A phenylalanine sits on a loop of the bacterial mRNA interferase PemK, at a site it shares with several prolines, glycines and a short, charged helix. PemK is the target here, and the binder is a nanobody. All structures and binding outcomes below are computational predictions, not measured results.

Target sequence: MRGDLVTVAMQGDFGKPRPALVIQANQFSEHTSVTVLPVTSTLVAAPLLRITVQPTAENGLQKPSQVMLDKTMTLKREKIGPTFGHIGVDSMVEVERCLAVFLGIAN

Starting nanobody: QLQLVESGGGLVQAGGSMRLSCAASGSVSKYPMGWHRQAPGKQRELVAAIFLDDTDYDDSVKGRFTISRDNTKNTVYLQMNSLKVEDTAVYYCARTDNPSRKEPDYWGQGTQVTVSS

The predicted pose of the binder on its target:
């Protein structure tokens, strides 16, 4: 579901499954592919490309993390592992706003 | 609570083979699973991983070790061939449920593998 934080396998990441944020609209939940943004705990100062999300019980993050707006990925549904959390509404709004700017859809 | 129990370790001569098993009290089919090892005086290191249809290996064991699983038995295996003295370690099975921790969520108690020359 949109807003879920899921486990994904990324090519070249030896034994290191990664968290990812589902950004695909729920009306496409039966599609064979899922579009996600990777999530990292390696924090950098890049406010137009990274949204920082603090850990909460709902989102399941264990460390301050950043959603990577410049690394949109579409994966086969069978490459999506378990859901471990769900992003908060305020953080999702910020992700959506900044992603629209990154994609040139909004200003 | 998920339980992971390793078995199959022991003493083996260099050049020999050994198969480790990890019996899980829950599913291994959709979760990242891995074999780690800790040699005396060294840090625990990941040597083989399996997640969905993908496997990967540390360079030091590529071509010699094979990770696999049997989802109907909730069991993960490590086939170790062409064993070297440097492979001597305690081997641990692990499962990751929440990748944001950067470490597995569940560990077995370990099984000793000793490779003699």
């Amino acid at each position: 579901m949109r807003g879920d934080l899921v486990t994904v396998a990324m090519q070249g990441d030896f034994g290191k499954p990664r968290p990812a944020l589902v950004i695909q609209a729920n009306q496409f939940s039966e599609h064979t592919s899922v579009t996600v943004l990777p999530v990292t705990s390696t924090l950098v100062a890049a406010p137009l490309l990274r949204i920082t999300v603090q850990p909460t019980a709902e989102n399941g993050l264990q460390k301050p993390s950043q959603v990577m707006l410049d690394k949109t990925m579409t994966l086969k549904r069978e490459k999506i592992g378990p859901t471990f959390g769900h992003i908060g509404v305020d953080s999702m709004v910020e992700v959506e706003r900044c992603l629209a700017v990154f994609l040139g859809i909004a200003n | 609570q998920l339980q992971l129990v390793e078995s199959g370790g022991g003493l083996v001569q260099a050049g020999g083979s050994m198969r480790l098993s990890c019996a899980a009290s829950g599913s291994v089919s959709k979760y990242p699973m891995g074999w780690h090892r800790q040699a005396p005086g060294k840090q625990r290191e990941l040597v083989a991983a399996i997640f969905l249809d993908d496997t990967d290996y540390d360079d030091s064991v590529k071509g010699r070790f094979t990770i696999s699983r049997d989802n109907t038995k909730n069991t993960v295996y490590l086939q170790m061939n062409s064993l070297k003295v440097e492979d001597t370690a305690v081997y641990y099975c692990a499962r990751t449920d929440n990748p944001s921790r950067k470490e597995p969520d569940y560990w077995g108690q370990g099984t000793q593998v000793t490779v003699s020359s």

Residues are numbered sequentially along each chain, without an antibody scheme. Each step mutates the working design, the best nanobody so far.

Is Asn98 to Trp, in CDR3, estimated to strengthen, weaken or preserve binding? It weakens it greatly, by this estimate, and is dropped. Asparagine hydrogen-bonds to the target's Gly60 backbone and rests against its Phe84. With tryptophan the nanobody cannot be placed reliably, perhaps for lack of room.

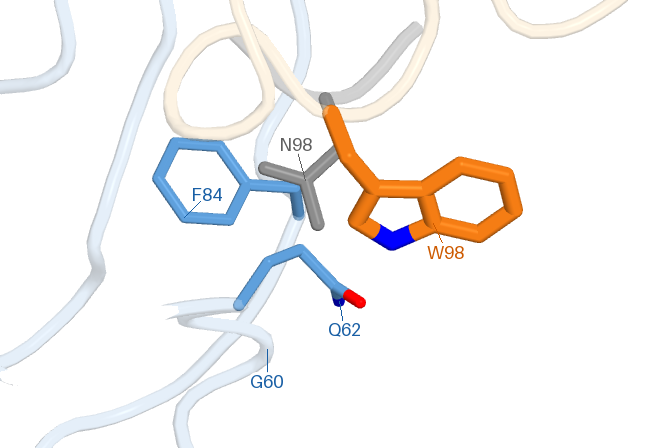
Asn98 to Trp near Gly60, Gln62 and Phe84, with the old side chain gray, the new one orange and target residues blue. Here and below, any dashes link polar atoms that lie close in one sampled model; a bond that most other predictions lack is treated as absent in the text.

Does Pro32 to Phe, in CDR1, give better predicted affinity than the working design? No, about equal, so proline stays. The larger ring keeps target Pro17 and trades Thr7 for Gly15 and Lys16, while binder Phe51 loses its own contact with Pro17. Gains and losses may cancel.

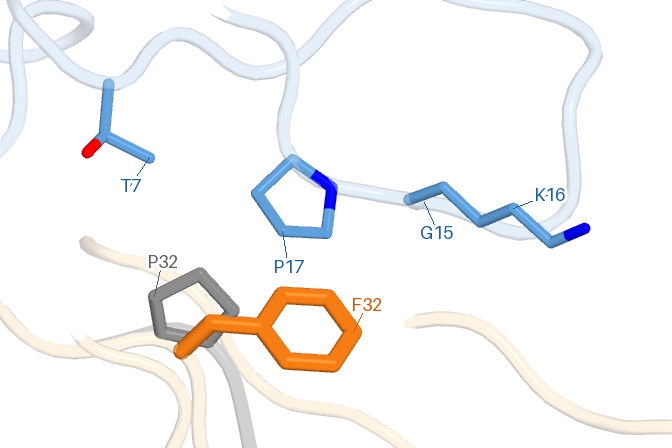
Pro32 to Phe, with target Thr7, Gly15, Lys16 and Pro17.

Is Tyr31 to Phe, in CDR1, favourable or unfavourable for modelled binding? Neither; it looks neutral, and tyrosine stays. Both rings lie against target Pro82, which suggests that the hydroxyl adds little.

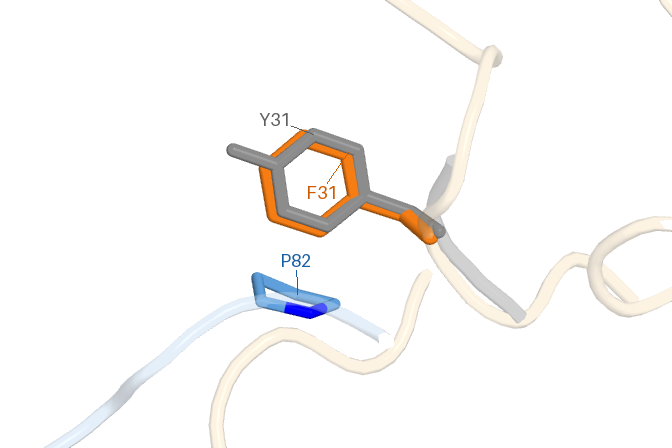
Tyr31 to Phe, with target Pro82.

What is the best estimate for Leu52 to Asn, in CDR2? It strengthens predicted binding and joins the working design. Leucine only leans on target Lys79, whereas asparagine's amide also hydrogen-bonds to that residue's backbone, a possible source of the gain. Binder Ser100 also settles against target Gln62.

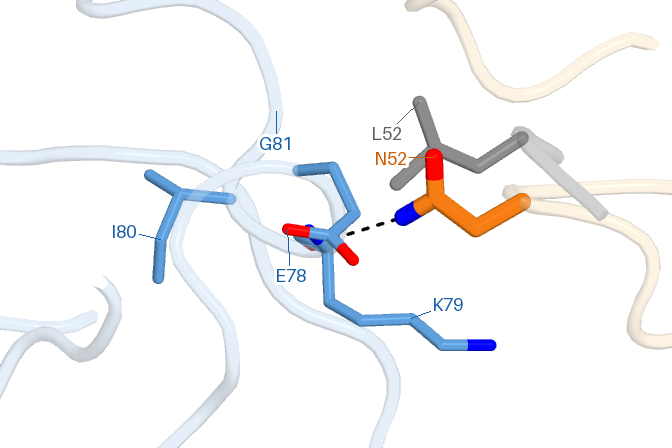
Leu52 to Asn, with target Glu78 through Gly81.

Does Tyr57 to Lys, in CDR2, improve expected affinity? No, it is about equal, and tyrosine stays. The ring only grazes target Phe14, and lysine finds no lasting partner, so this position seems peripheral. Binder Asp54 gains contact with Phe14 as binder Leu46 loses it.

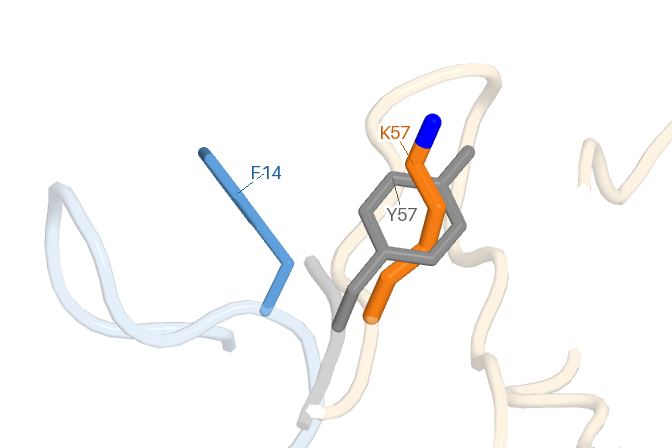
Tyr57 to Lys, with target Phe14.

Is Lys30 to Trp, in CDR1, predicted to be favourable or unfavourable? Unfavourable, and it is discarded. Lysine skims target Gly81 and Pro82, and the bulky indole adds only a faint touch on Ile80. Elsewhere, hydrogen bonds form to target Glu78 and Ser41, so the contacts do not readily explain the decline.

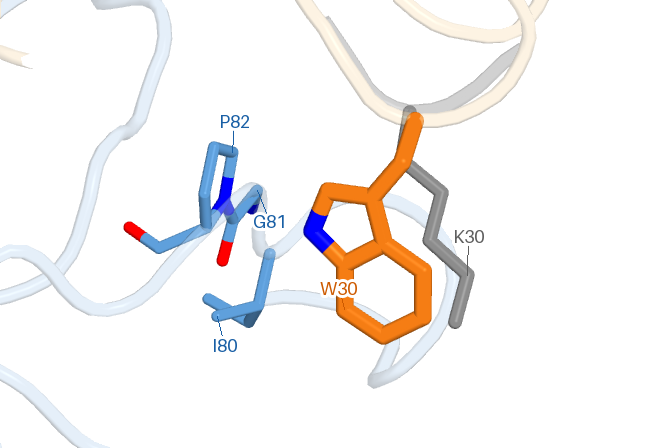
Lys30 to Trp, with target Ile80, Gly81 and Pro82.

Would Asn52 to Tyr be expected to strengthen, weaken or preserve binding? It weakens it, by this estimate, so asparagine stays. Tyrosine spreads over target Glu78, Lys79 and Ile80, and the backbone hydrogen bond moves from Lys79 to Ile80. The end of this helix may suit a smaller side chain.

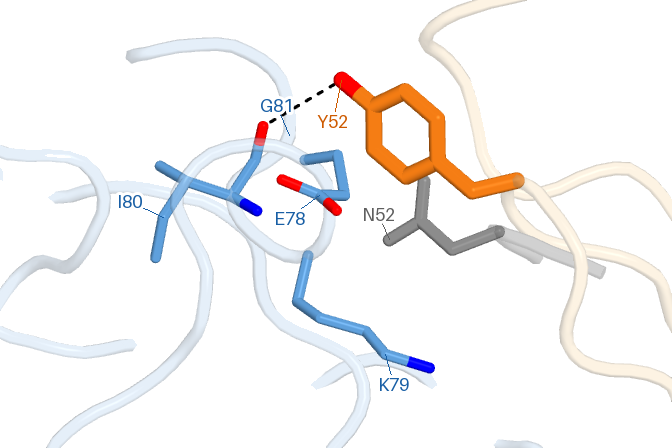
Asn52 to Tyr, with target Glu78 through Gly81.

Do Lys30 to Arg, Pro32 to Phe and Ser100 to Thr together give better computed affinity? No, about equal, and the set is not adopted. Arginine hydrogen-bonds to the backbones of target Arg77 and Ile80, and phenylalanine adds target Val8 and Ala9. In CDR3, threonine reaches target Pro19 and Phe84 and bonds to the backbone of Gly60 instead of Gln62. Perhaps offsetting this, binder Phe51 loses target Thr7 and Val8, while binder Asn52 shifts its bond from target Lys79 to Glu78.

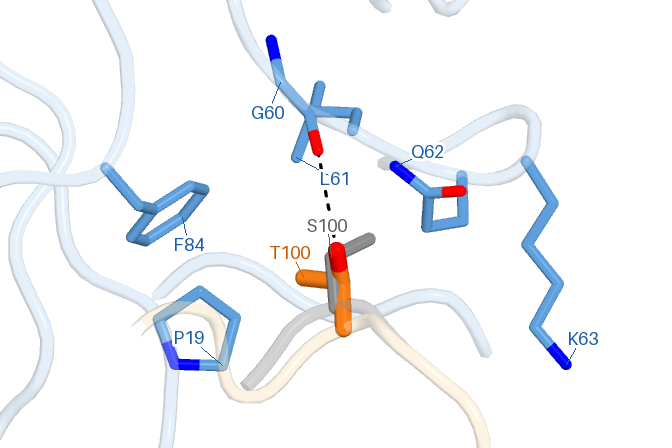
Ser100 to Thr, with target Pro19, Gly60, Gln62 and Phe84.

Are Asp97 to Ile, Ser100 to Thr and Lys102 to Glu, all in CDR3, jointly favourable or unfavourable for binding? Favourable, in the prediction, and all three are carried forward. Aspartate hardly meets the target, but Ile97 lays a nonpolar side chain on target Pro82 and hydrogen-bonds through its backbone to Thr7. Threonine again gains target Pro19, Phe84 and the Gly60 bond, giving up Leu61 and the Gln62 bond. Neither residue at binder position 102 has a steady partner. Better nonpolar packing is a plausible cause, though no single mutation can take the credit.

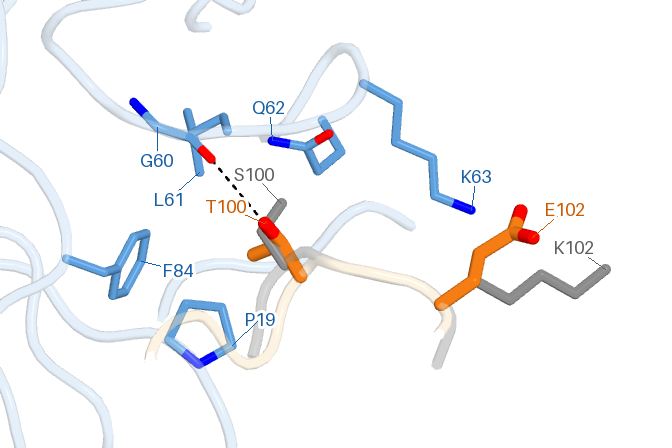
Ser100 to Thr and Lys102 to Glu, with target Pro19, Gly60, Gln62 and Phe84.

How is Asn98 to Tyr estimated to affect binding? It weakens it sharply and is rejected. Asparagine holds the target's Gly60 backbone and Phe84, whereas tyrosine yields no trustworthy bound structure. As with tryptophan, a large ring seems unable to stand in for the compact amide.

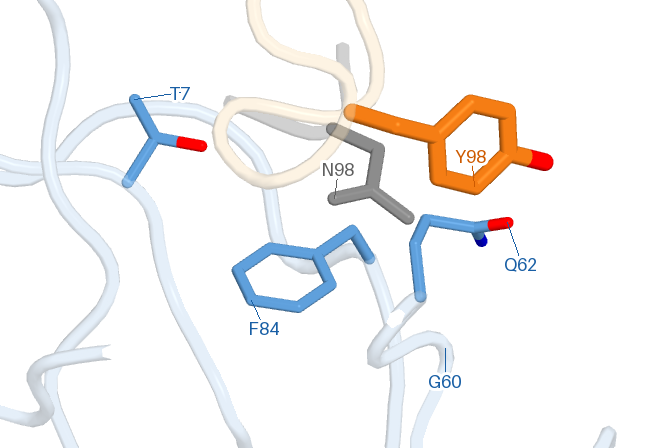
Asn98 to Tyr, with target Thr7, Gly60, Gln62 and Phe84.

Does Asn52 to Leu, a reversal, raise predicted affinity? No, it is about equal, and asparagine remains. In the current working design the amide bonds to the backbone of target Glu78, and leucine exchanges that for contact with Lys79. Asparagine's earlier advantage may therefore depend on the rest of the binder.

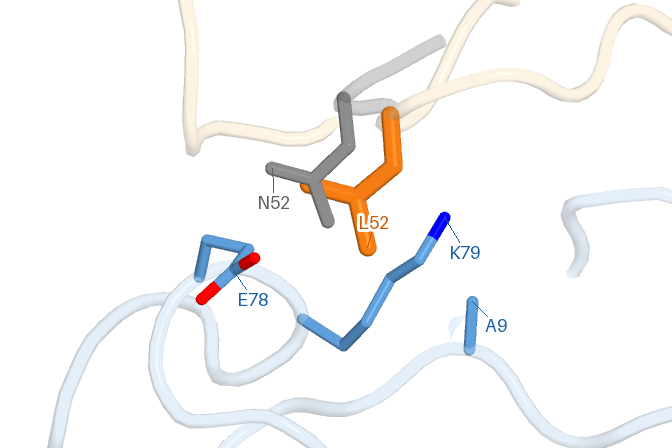
Asn52 to Leu, with target Ala9, Glu78 and Lys79.

Is Thr100 to Trp favourable or unfavourable for computed binding? Strongly unfavourable, so threonine stays. It nestles among target Pro19, Gln62 and Phe84 while bonding to the Gly60 backbone. Tryptophan leaves the binding arrangement uncertain, probably because it overfills a space that accepts serine or threonine.

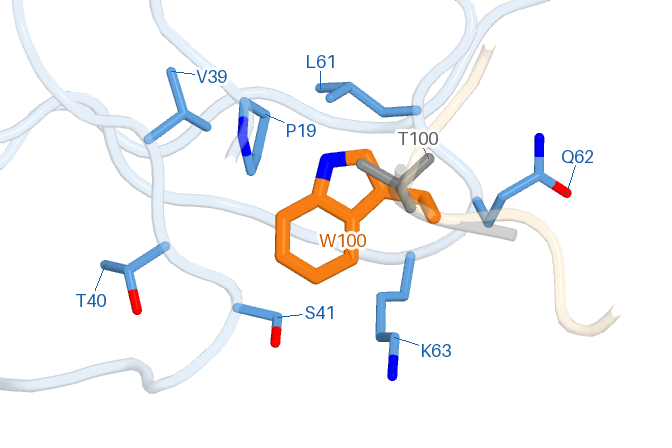
Thr100 to Trp, with target Pro19, Ser41, Leu61 and Gln62.

Should Asn52 to Asp be expected to strengthen, weaken or preserve binding? It preserves it, by this estimate, and is not taken up. Aspartate touches target Glu78 and forms a salt bridge with Lys79, but loses the backbone hydrogen bond. One polar interaction seems to substitute for the other.

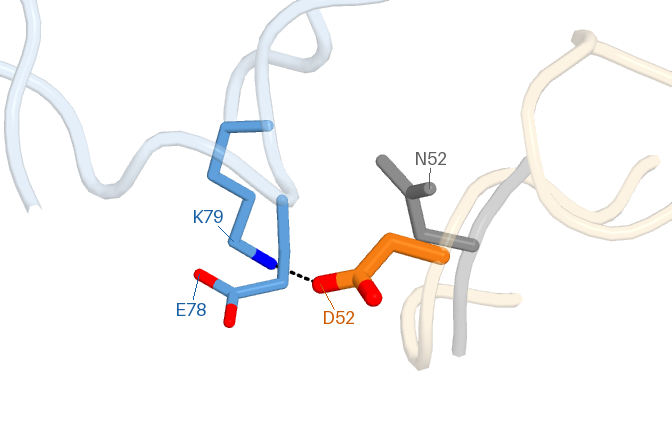
Asn52 to Asp, with target Glu78 and Lys79.

Does Pro32 to Tyr give better modelled affinity? No, poorer, and proline is retained. Tyrosine keeps target Pro17, leaves Pro82, reaches Lys16 and bonds to the Gly15 backbone. Binder Phe51 meanwhile loses target Thr7. Since phenylalanine is tolerated in earlier steps, accommodating the hydroxyl may cost more than its bond returns.

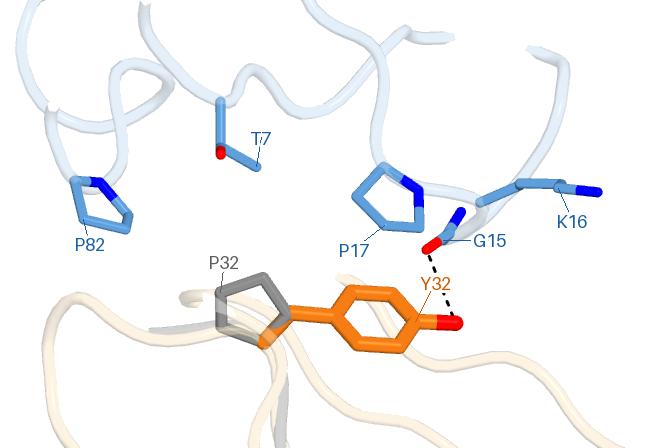
Pro32 to Tyr, with target Gly15, Lys16, Pro17 and Pro82.

Is Lys30 to Arg, on its own, favourable or unfavourable for predicted binding? Favourable, and it enters the working design. Lysine brushes target Ile80, Gly81 and Pro82, and arginine extends that light touch to Arg77 and Glu78. Binder Asn52 also regains contact with target Lys79. The broad guanidinium group may suit the nearby glutamate and backbone carbonyls, though such faint contacts leave the reason uncertain.

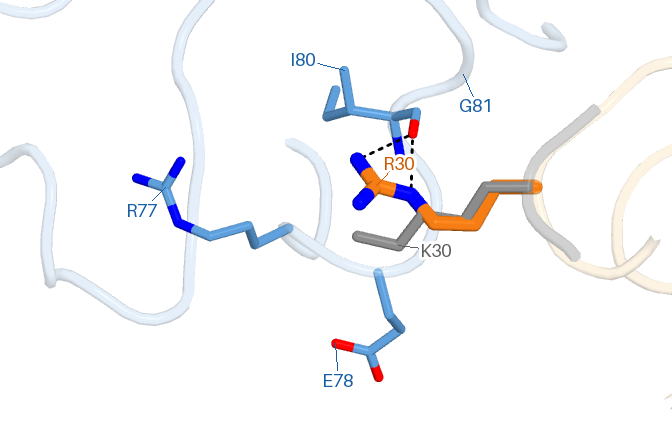
Lys30 to Arg, with target Arg77, Glu78, Ile80 and Gly81.

What does the estimate say of Arg30 to Tyr? It weakens predicted binding, so arginine stays. Tyrosine sits more firmly on target Gly81 and Pro82 and bonds to the Gly81 backbone, so contacts alone do not account for this. Taken with the tryptophan result, it suggests a preference for a flexible, positive side chain.

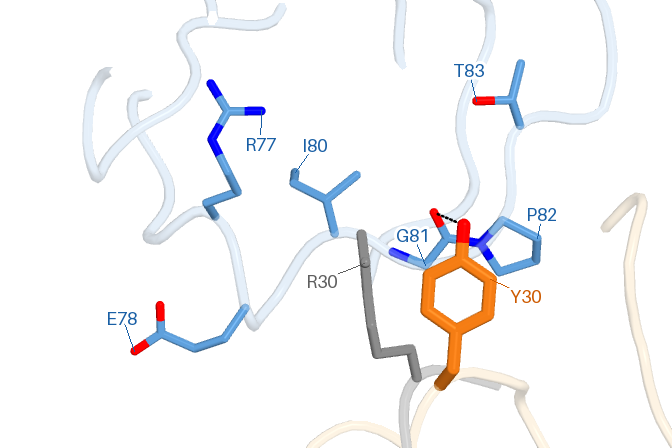
Arg30 to Tyr, with target Arg77, Glu78, Gly81 and Pro82.

Does Phe51 to Leu, in CDR2, improve expected affinity? No, it is far poorer, and the mutation is dropped. The ring spans target Thr7, Val8, Ala9, Gly15, Pro17 and Gly81, of which leucine keeps only Ala9. New hydrogen bonds from binder Asp56 to the backbones of target Phe14 and Gly15 apparently cannot replace that broad, flat cover.

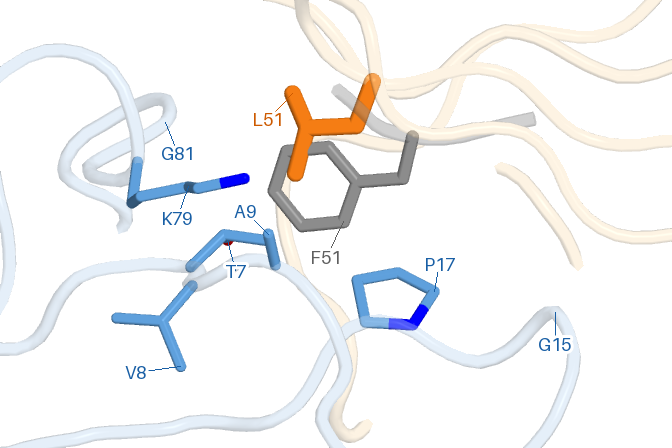
Phe51 to Leu, with target Thr7, Val8, Ala9 and Pro17.

Is Pro32 to Leu favourable or unfavourable for predicted binding? Very unfavourable, and proline stays. Leucine keeps target Pro17 but loses Thr7, and binder Asn52 no longer rests on target Lys79. Size alone is no explanation, given that phenylalanine is tolerated, so the branched shape may be the poor fit.

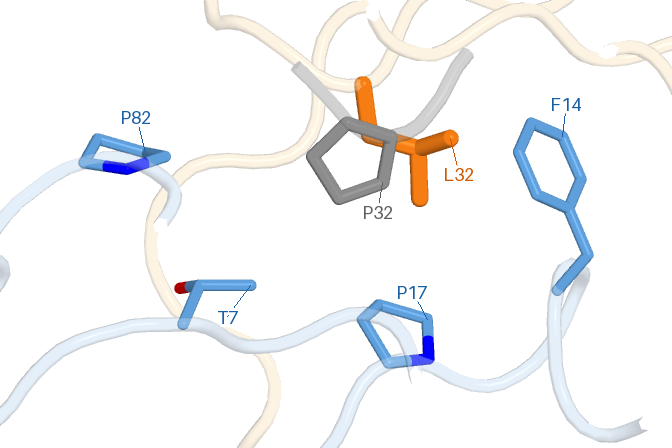
Pro32 to Leu, with target Thr7, Phe14, Pro17 and Pro82.

Which design comes out best overall? It is the one carrying Lys30 to Arg, Leu52 to Asn, Asp97 to Ile, Ser100 to Thr and Lys102 to Glu. It is predicted to bind far better than the start, through a confidently modelled interface.

Final nanobody: QLQLVESGGGLVQAGGSMRLSCAASGSVSRYPMGWHRQAPGKQRELVAAIFNDDTDYDDSVKGRFTISRDNTKNTVYLQMNSLKVEDTAVYYCARTINPTREEPDYWGQGTQVTVSS

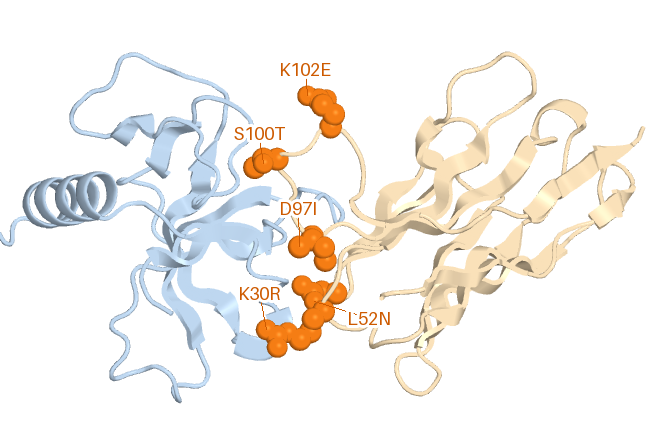
The whole final complex, with the target pale blue, the binder pale orange and the mutated side chains as orange spheres.

What, then, does PemK want from a binder? The predictions favour an aromatic ring at binder position 51, spread over target Thr7 to Ala9 and Pro17, with binder Pro32 sharing that patch. In CDR3 they favour compact, polar Asn98 and Thr100, both bonding to the target's Gly60 backbone. Between them binder Pro99, never mutated, covers target Thr7, Pro17 to Pro19 and Phe84. Binder Ile97 and a ring at 31 meet target Pro82, although Ile97 and Thr100 show their benefit only as a set with Glu102. Near the target's helix, the predictions favour arginine at binder position 30 and a modestly sized residue at 52, where asparagine, aspartate and leucine all serve in the later background.

The predictions disfavour large rings at binder positions 30, 52, 98 and 100, leucine at 32 or 51, and tyrosine at 32. Several of these mutations add contacts and still lower predicted binding, so fit appears to matter more here than extra bulk.